# Fitting a minibinder to a DNA repair methyltransferase

The starting design is a 93-residue minibinder that lays its first two helices across a largely helical patch of its target, the methylated-DNA--[protein]-cysteine S-methyltransferase of a Planctomycetota bacterium. All structures and binding changes described here are computed predictions, not experimental observations.

Target sequence: MDLDQFCLRHRLGPAKEVELARNRVQLSQLPEYLAGRRTVFDLPLDLTGTPFQRRCWQALLQIPFGETCTYAQLACALGMAPGAARAVGQANGANPVPVIVPCHRVVASVGLGGYAGGLDLKRRLLELEGVSPHTL

Starting binder: PRIPAWFLRQIPRLLDRVESGEISPRRLAYILAAAADGRRRPGSRLVVEVAREALRRLRRRPRGRSPRSRELARYLEAMARDPEGVDALFRDV

Co-folded model of the target and the binder:
């Protein structure tokens, strides 16, 4: 699955979870991001999940374009022990809006970790954002 | 290998939580030491860097000399002095 198809599948789907107005914003902002012309998404997000999942996803939104952190660092930023890194990783895997909520910016201490769209896609997203292969 | 700039920007928020009593000084120091070990063998350099950055930010705060802040500073200073001794420092955590 290529990057454009993954982003469209996980964003828009023809599913009703995205309003027509949000579809128009996604149709302009997502192509701009994929072209390297956008680094911040400006759209309202209504993320449904457990309180813990929502805290994790809100923390993901604070990781800037072109920056990464580890699962342990994300857990620590939430004020949790590094043992919570696995729980944070599971919440990342439950992310309903990949790319826009940037779970691809969280990596393992060694290697990329996991990604719902596969590691080749995670690497391509990070490369698009200017993350050096030597830091991965 | 460096501590991510994004993570350094979280330190003031974590310091707020120590001042409020939500996180104990010892627990925050432990969390910071653990975060510095988040990349492959971050080693003593990253622990020292996090400890020094947290100390710098802590000392500039209005409550930087409060009892809780002084307790936190003690842990951070120990981490910066002997980063390899972190496990022993937090053995009772």
């Amino acid at each position: 699955m290529d990057l454009d198809q993954f982003c469209l599948r996980h964003r828009l789907g023809p599913a009703k979870e995205v309003e027509l107005a949000r579809n128009r914003v996604q149709l302009s902002q997502l192509p701009e991001y994929l072209a390297g012309r956008r680094t911040v998404f400006d759209l309202p997000l209504d993320l449904t999940g457990t309180p813990f999942q929502r805290r994790c996803w809100q923390a993901l939104l604070q990781i800037p374009f072109g920056e990464t952190c580890t699962y342990a660092q994300l857990a620590c930023a939430l004020g949790m022990a590094p043992g919570a890194a696995r729980a944070v990783g599971q919440a990342n895997g439950a992310n309903p809006v990949p790319v826009i909520v940037p779970c691809h910016r969280v990596v393992a201490s060694v290697g990329l970790g996991g990604y719902a769209g596969g590691l080749d896609l995670k690497r391509r997203l990070l490369e698009l954002e200017g993350v050096s292969p030597h830091t991965l | 290998p460096r501590i991510p700039a994004w993570f350094l920007r979280q330190i003031p928020r974590l310091l707020d939580r120590v001042e409020s009593g939500e996180i104990s000084p010892r627990r925050l120091a432990y969390i910071l030491a653990a975060a510095a070990d988040g990349r492959r063998r971050p080693g003593s350099r990253l622990v020292v860097e996090v400890a020094r950055e947290a100390l710098r930010r802590l000392r500039r705060r209005p409550r930087g000399r409060s009892p809780r802040s002084r307790e936190l500073a003690r842990y951070l200073e120990a981490m910066a002095r002997d980063p390899e001794g972190v496990d022993a420092l937090f053995r009772d955590v």

On binder helix 1, W6 nestles among target Q62, I63, P64, C69, L74 and A77, F7 rests against target Q73 and C76, and R9 forms a salt bridge with target E67. On helix 2, I31 covers target C76, G79 and M80, Y30 and A34 meet target P82, and A35 lies against target C76 while its backbone hydrogen-bonds to target Q73.

Each trial makes one or more swaps in the template, meaning the best design so far, and is compared with it. Swaps are always in the binder.

## Where helices 1 and 2 meet target C76

Trial 1 makes the swap L14A in helix 1, and predicted affinity falls sharply. The leucine only brushes target C76, A77 and G79, yet the alanine variant cannot be placed reliably on the target. Such light contacts hardly explain so large a loss, so L14 may also brace the binder's own helices.

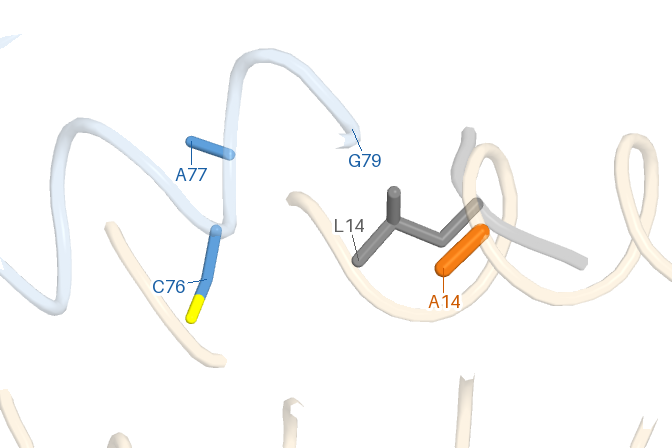
Binder swap L14A beside target C76, A77 and G79, with the old side chain in gray, the new one in orange and target residues in blue. Here and below, any dashes link polar atoms that lie close in one sampled model; the text counts only contacts that most of the models share.

Trial 2 tries A35H in helix 2 and gives a poorer predicted binder. Alanine sits against target C76 with its backbone bonded to target Q73, whereas histidine leaves the docking uncertain. An imidazole ring probably needs more room than this close approach allows.

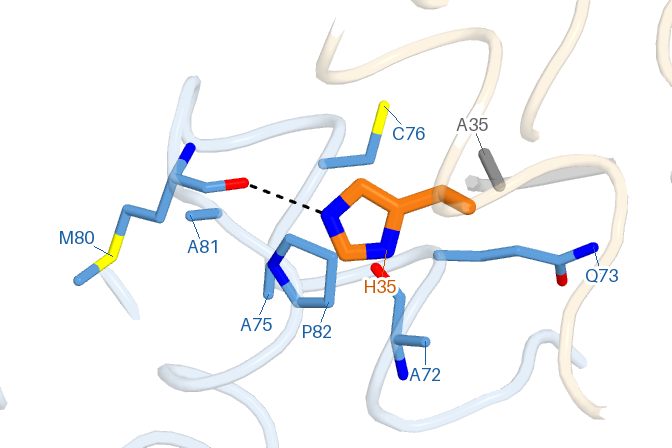
Binder swap A35H, with target residues including Q73, C76 and P82.

In trial 3, L14M is computed to be unfavorable. The leucine's glancing contact with target C76, A77 and G79 gives way to an ill-defined complex. The penalty is milder than with alanine, which suggests that hydrophobic bulk helps here but that a flexible, unbranched chain cannot reproduce leucine's shape.

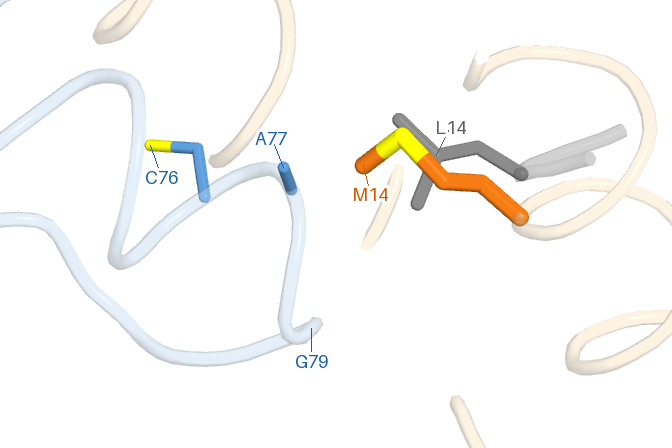
Binder swap L14M near target C76, A77 and G79.

Trial 4 introduces I31M in helix 2, and predicted affinity rises substantially. Methionine covers target C76, G79 and M80 just as isoleucine does, but new packing appears elsewhere: binder P4 against target T68, binder L14 against target C76, and binder A35 against target Q73. Lacking isoleucine's branch next to the backbone, methionine may mold to this surface and let both helices settle closer. I31M joins the template.

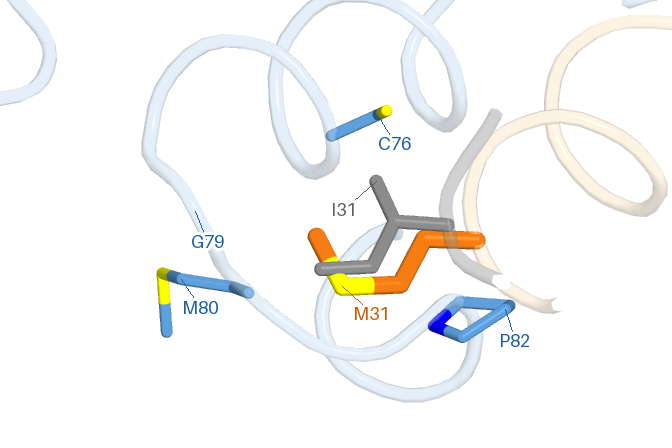
Binder swap I31M with target C76, G79, M80 and P82.

## Around target Q73

Trial 5 combines R27V and A35S in helix 2 with G38Y in the following loop, and predicted binding is reduced. In the template, R27 grazes target G79 and A81 and G38 grazes target S109, but neither replacement keeps a lasting contact. S35 still lies against target Q73 and C76, though without the backbone hydrogen bond to Q73. Any of these losses could contribute.

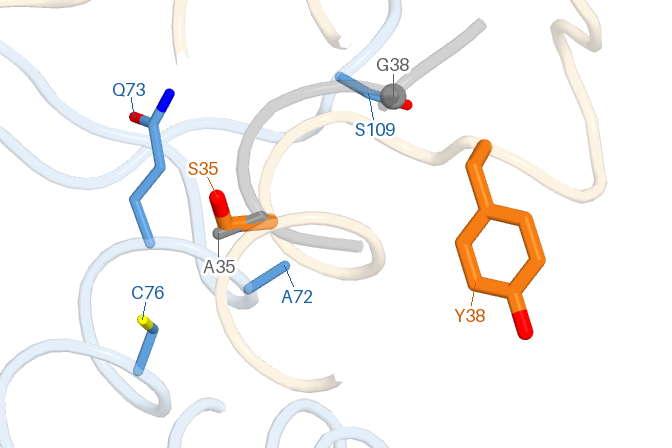
Binder swaps A35S and G38Y with target A72, Q73, C76 and S109.

For trial 6, F7M in helix 1, the predicted effect is strongly negative. Phenylalanine rests on target Q73 and C76, and with methionine no dependable binding arrangement emerges. A flat, rigid ring likely supplies a packing surface that a thin chain cannot.

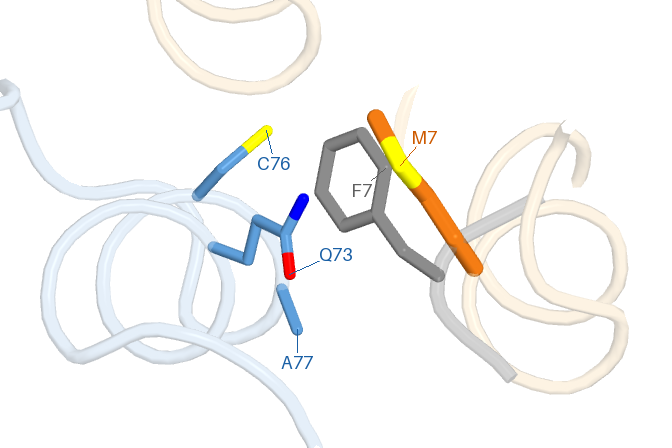
Binder swap F7M next to target Q73, C76 and A77.

Trial 7, F7I, yields a much poorer predicted binder. With the ring that meets target Q73 and C76 removed, the binder's placement is again unclear. Both replacements are hydrophobic, so the position seems to need phenylalanine's size or shape as well as its greasiness.

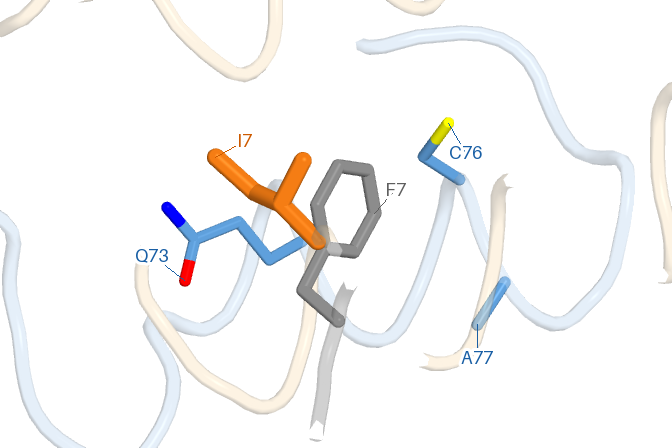
Binder swap F7I, laid onto the template's pose, beside target Q73, C76 and A77.

With A35L in trial 8, predicted affinity drops steeply. Alanine fits against target Q73 and C76, while the leucine variant finds no convincing fit. The larger side chain plausibly holds helix 2 too far away for its backbone to bond to Q73.

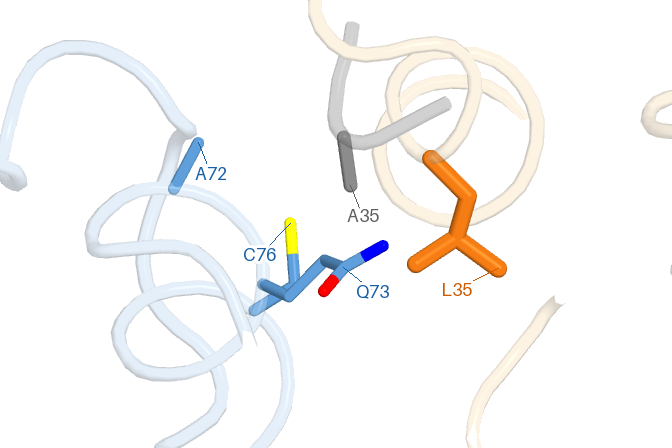
Binder swap A35L with target A72, Q73 and C76.

Trial 9 makes R17L in helix 1 along with L32F and A35L in helix 2, a set computed to be highly unfavorable. Beforehand, R17 hydrogen-bonds to the backbone of target L78, L32 skims target C76, and A35 meets target Q73 and C76. Afterward, the complex is too uncertain to assign contacts. A35L alone is costly enough to account for this, so little can be said about the other swaps.

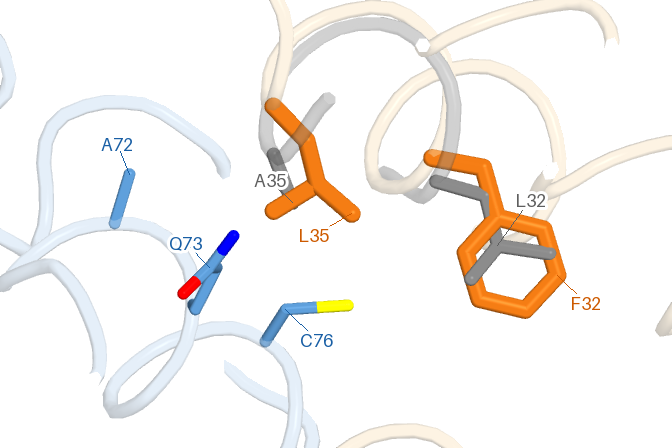
Binder swaps A35L and L32F near target A72, Q73 and C76.

In trial 10, L32R greatly reduces predicted binding. Leucine makes only marginal contact with target C76, yet the arginine variant has no well-defined place on the target. Like L14, L32 may mainly support the binder's hydrophobic core, where a charge would be hard to accommodate.

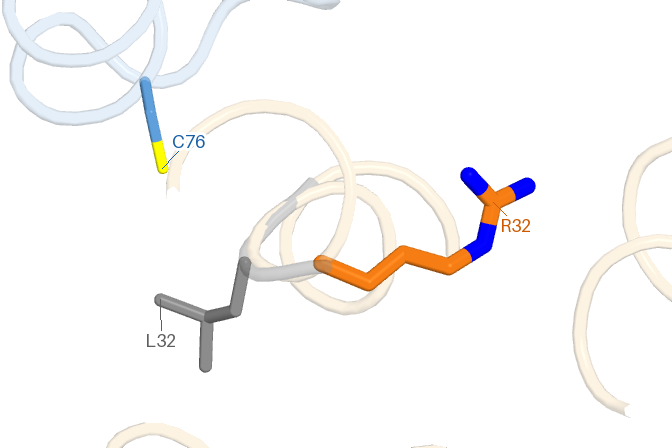
Binder swap L32R beside target C76.

Trial 11 places I3L in the loop before helix 1, and predicted binding is improved. Isoleucine has no consistent contact with the target, while leucine just reaches target Q73. Moving the branch outward may let the loop sit more comfortably, though so faint a contact is a thin explanation. The template now carries I3L and I31M.

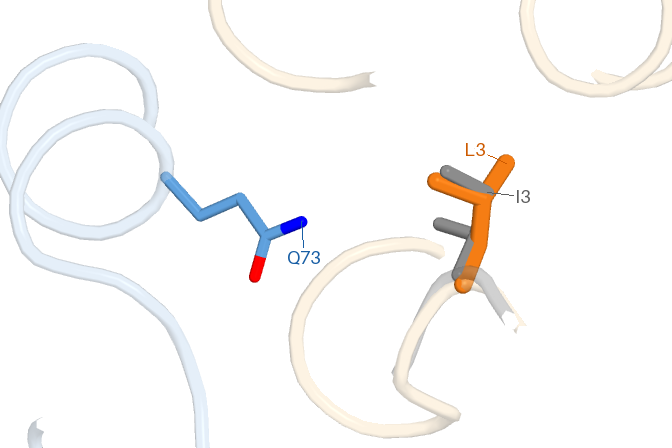
Binder swap I3L and target Q73.

Trial 12 tests A35D, with a large negative predicted effect. Alanine's close fit against target Q73 and C76 is replaced by an unreliable docking. Aspartate adds bulk and a charge that would probably have to shed water without gaining a compensating partner.

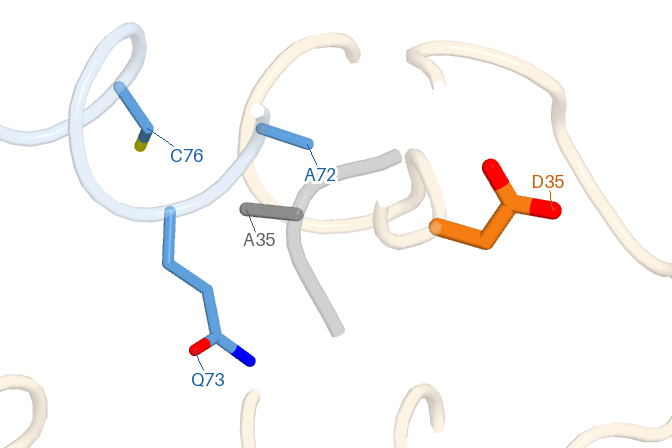
Binder swap A35D, overlaid on the template's pose, with target A72, Q73 and C76.

## Along the helices and into the loop after helix 2

Trial 13 brings together A5G and R9P in helix 1 and M31V in helix 2, and predicted affinity falls a long way. In the template, A5 brushes target E67, R9 forms the salt bridge to it, and M31 covers target C76, G79 and M80. The variant's contacts cannot be established. Proline removes the charge, both proline and glycine tend to weaken helices, and valine is short and branched near the backbone, so all three swaps are suspects.

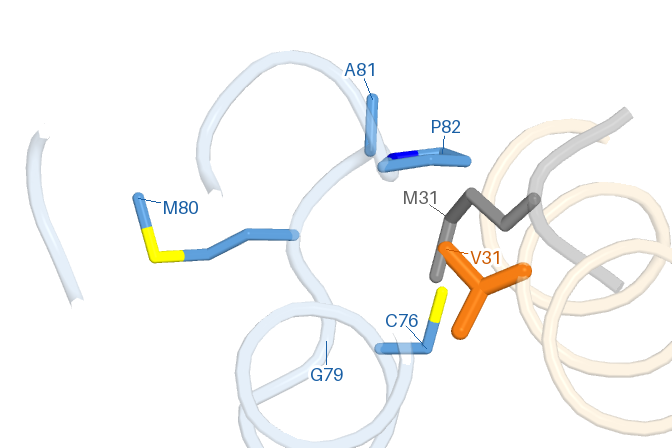
Binder swap M31V with target residues including C76, G79 and M80.

Trial 14 combines R17L in helix 1, G43R in helix 3 and V93L at the C-terminus, giving a better predicted binder. Position 17 loses its hydrogen bond to the backbone of target L78, and none of the new side chains stays in touch with the target. Elsewhere, binder D37 gains packing and a hydrogen bond with target T70, and its backbone bonds to target Q73. The benefit may therefore be indirect, through a repositioned loop, and no single swap can be credited. All three enter the template.

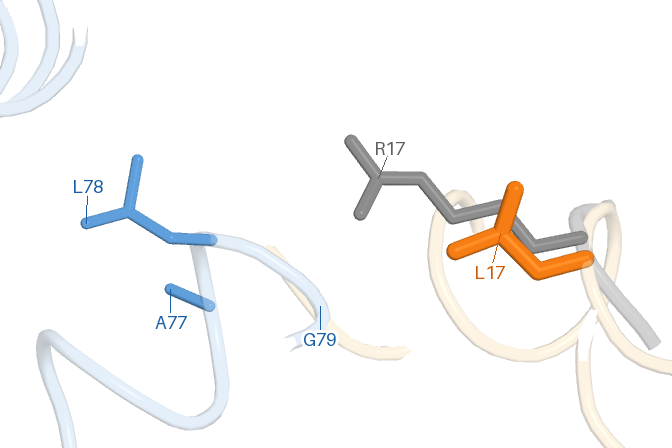
Binder swap R17L near target A77, L78 and G79.

In trial 15, A34I in helix 2 with R39Q and R40K in the adjoining loop is computed to be unfavorable. Position 34 meets target P82 either way. R39 lightly touches target S109, T135 and L136, whereas glutamine reaches only S109. R40 lies against target L136 and hydrogen-bonds to its backbone, whereas lysine merely grazes target H134 and L136. Lysine keeps the charge but lacks arginine's broad hydrogen-bonding group, making that lost bond a plausible cause, although the swaps are not tested separately.

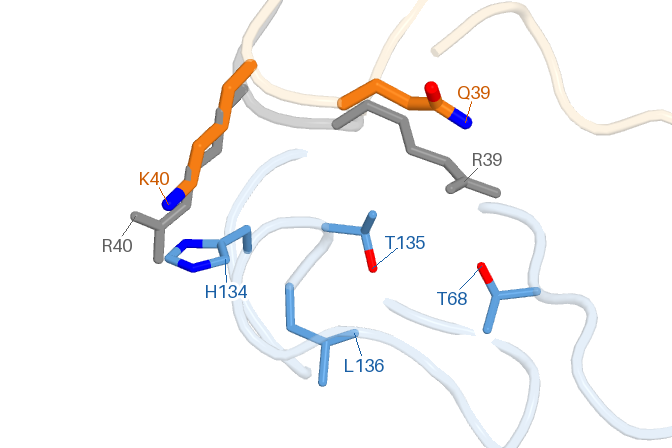
Binder swaps R39Q and R40K with target T68, H134, T135 and L136.

Trial 16 applies A35L to the updated template, and predicted binding is heavily reduced. Alanine still sits against target Q73 and C76 with its backbone hydrogen bond intact, and leucine again leaves the binding mode unresolved. The swaps adopted since trial 8 apparently create no extra room here.

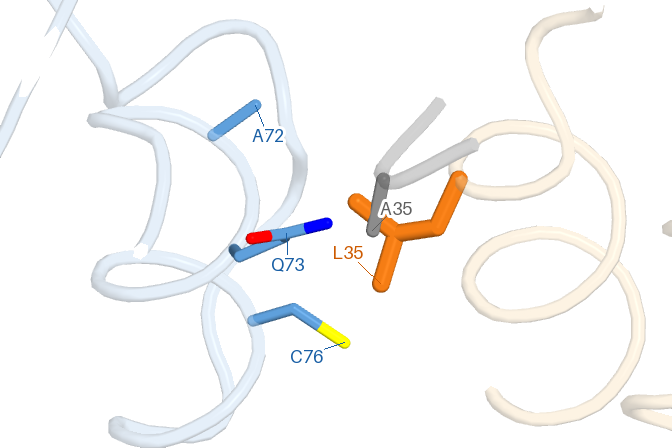
Binder swap A35L beside target A72, Q73 and C76.

## The interface as a whole

The best design is the one from trial 14, which carries I3L, R17L, I31M, G43R and V93L. It is a far better predicted binder than the start, and its interface is modelled with confidence.

Final binder: PRLPAWFLRQIPRLLDLVESGEISPRRLAYMLAAAADGRRRPRSRLVVEVAREALRRLRRRPRGRSPRSRELARYLEAMARDPEGVDALFRDL

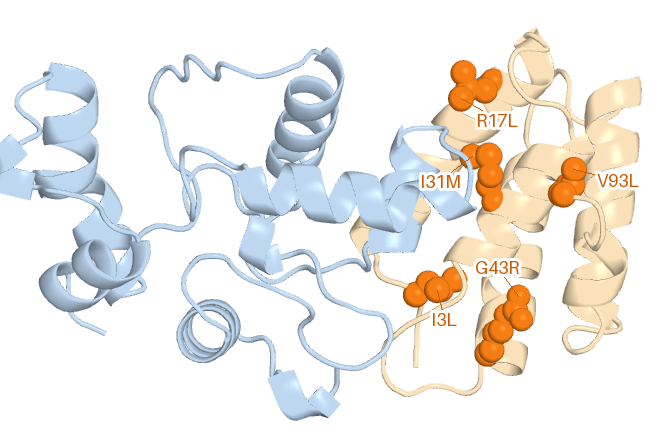
The whole final complex, with the target in pale blue, the binder in pale orange and side chains that differ from the start as orange spheres.

The predictions favor a closely fitted, mostly nonpolar surface around target Q73 and C76. On the binder, that means an aromatic phenylalanine at 7, a flexible methionine at 31 reaching target G79 and M80, and a small alanine at 35 with its backbone bonded to target Q73. Leucine is preferred at 3, 14 and 32, the latter two perhaps as structural support.

Around that center, binder W6 spans target Q62 to P64, C69 and A77, binder P4 meets target T68, C69 and Q73, and binder Y30 and A34 cover target P82. Polar contacts line the rim: binder R9 pairs with target E67, binder D37 bonds to target T70, Q73 and S109, and binder R13 and R40 bond to the target backbone at A77 and L136, respectively. None of these binder residues is varied alone, so their value is inferred mainly from the modelled structure.

The predictions argue against bulk or charge at binder position 35, nonaromatic replacements at 7, trimming L14 and putting a charge at 32. They also favor judging a swap by the whole interface, since the largest predicted gain leaves the swapped residue's own partners unchanged and adds packing elsewhere.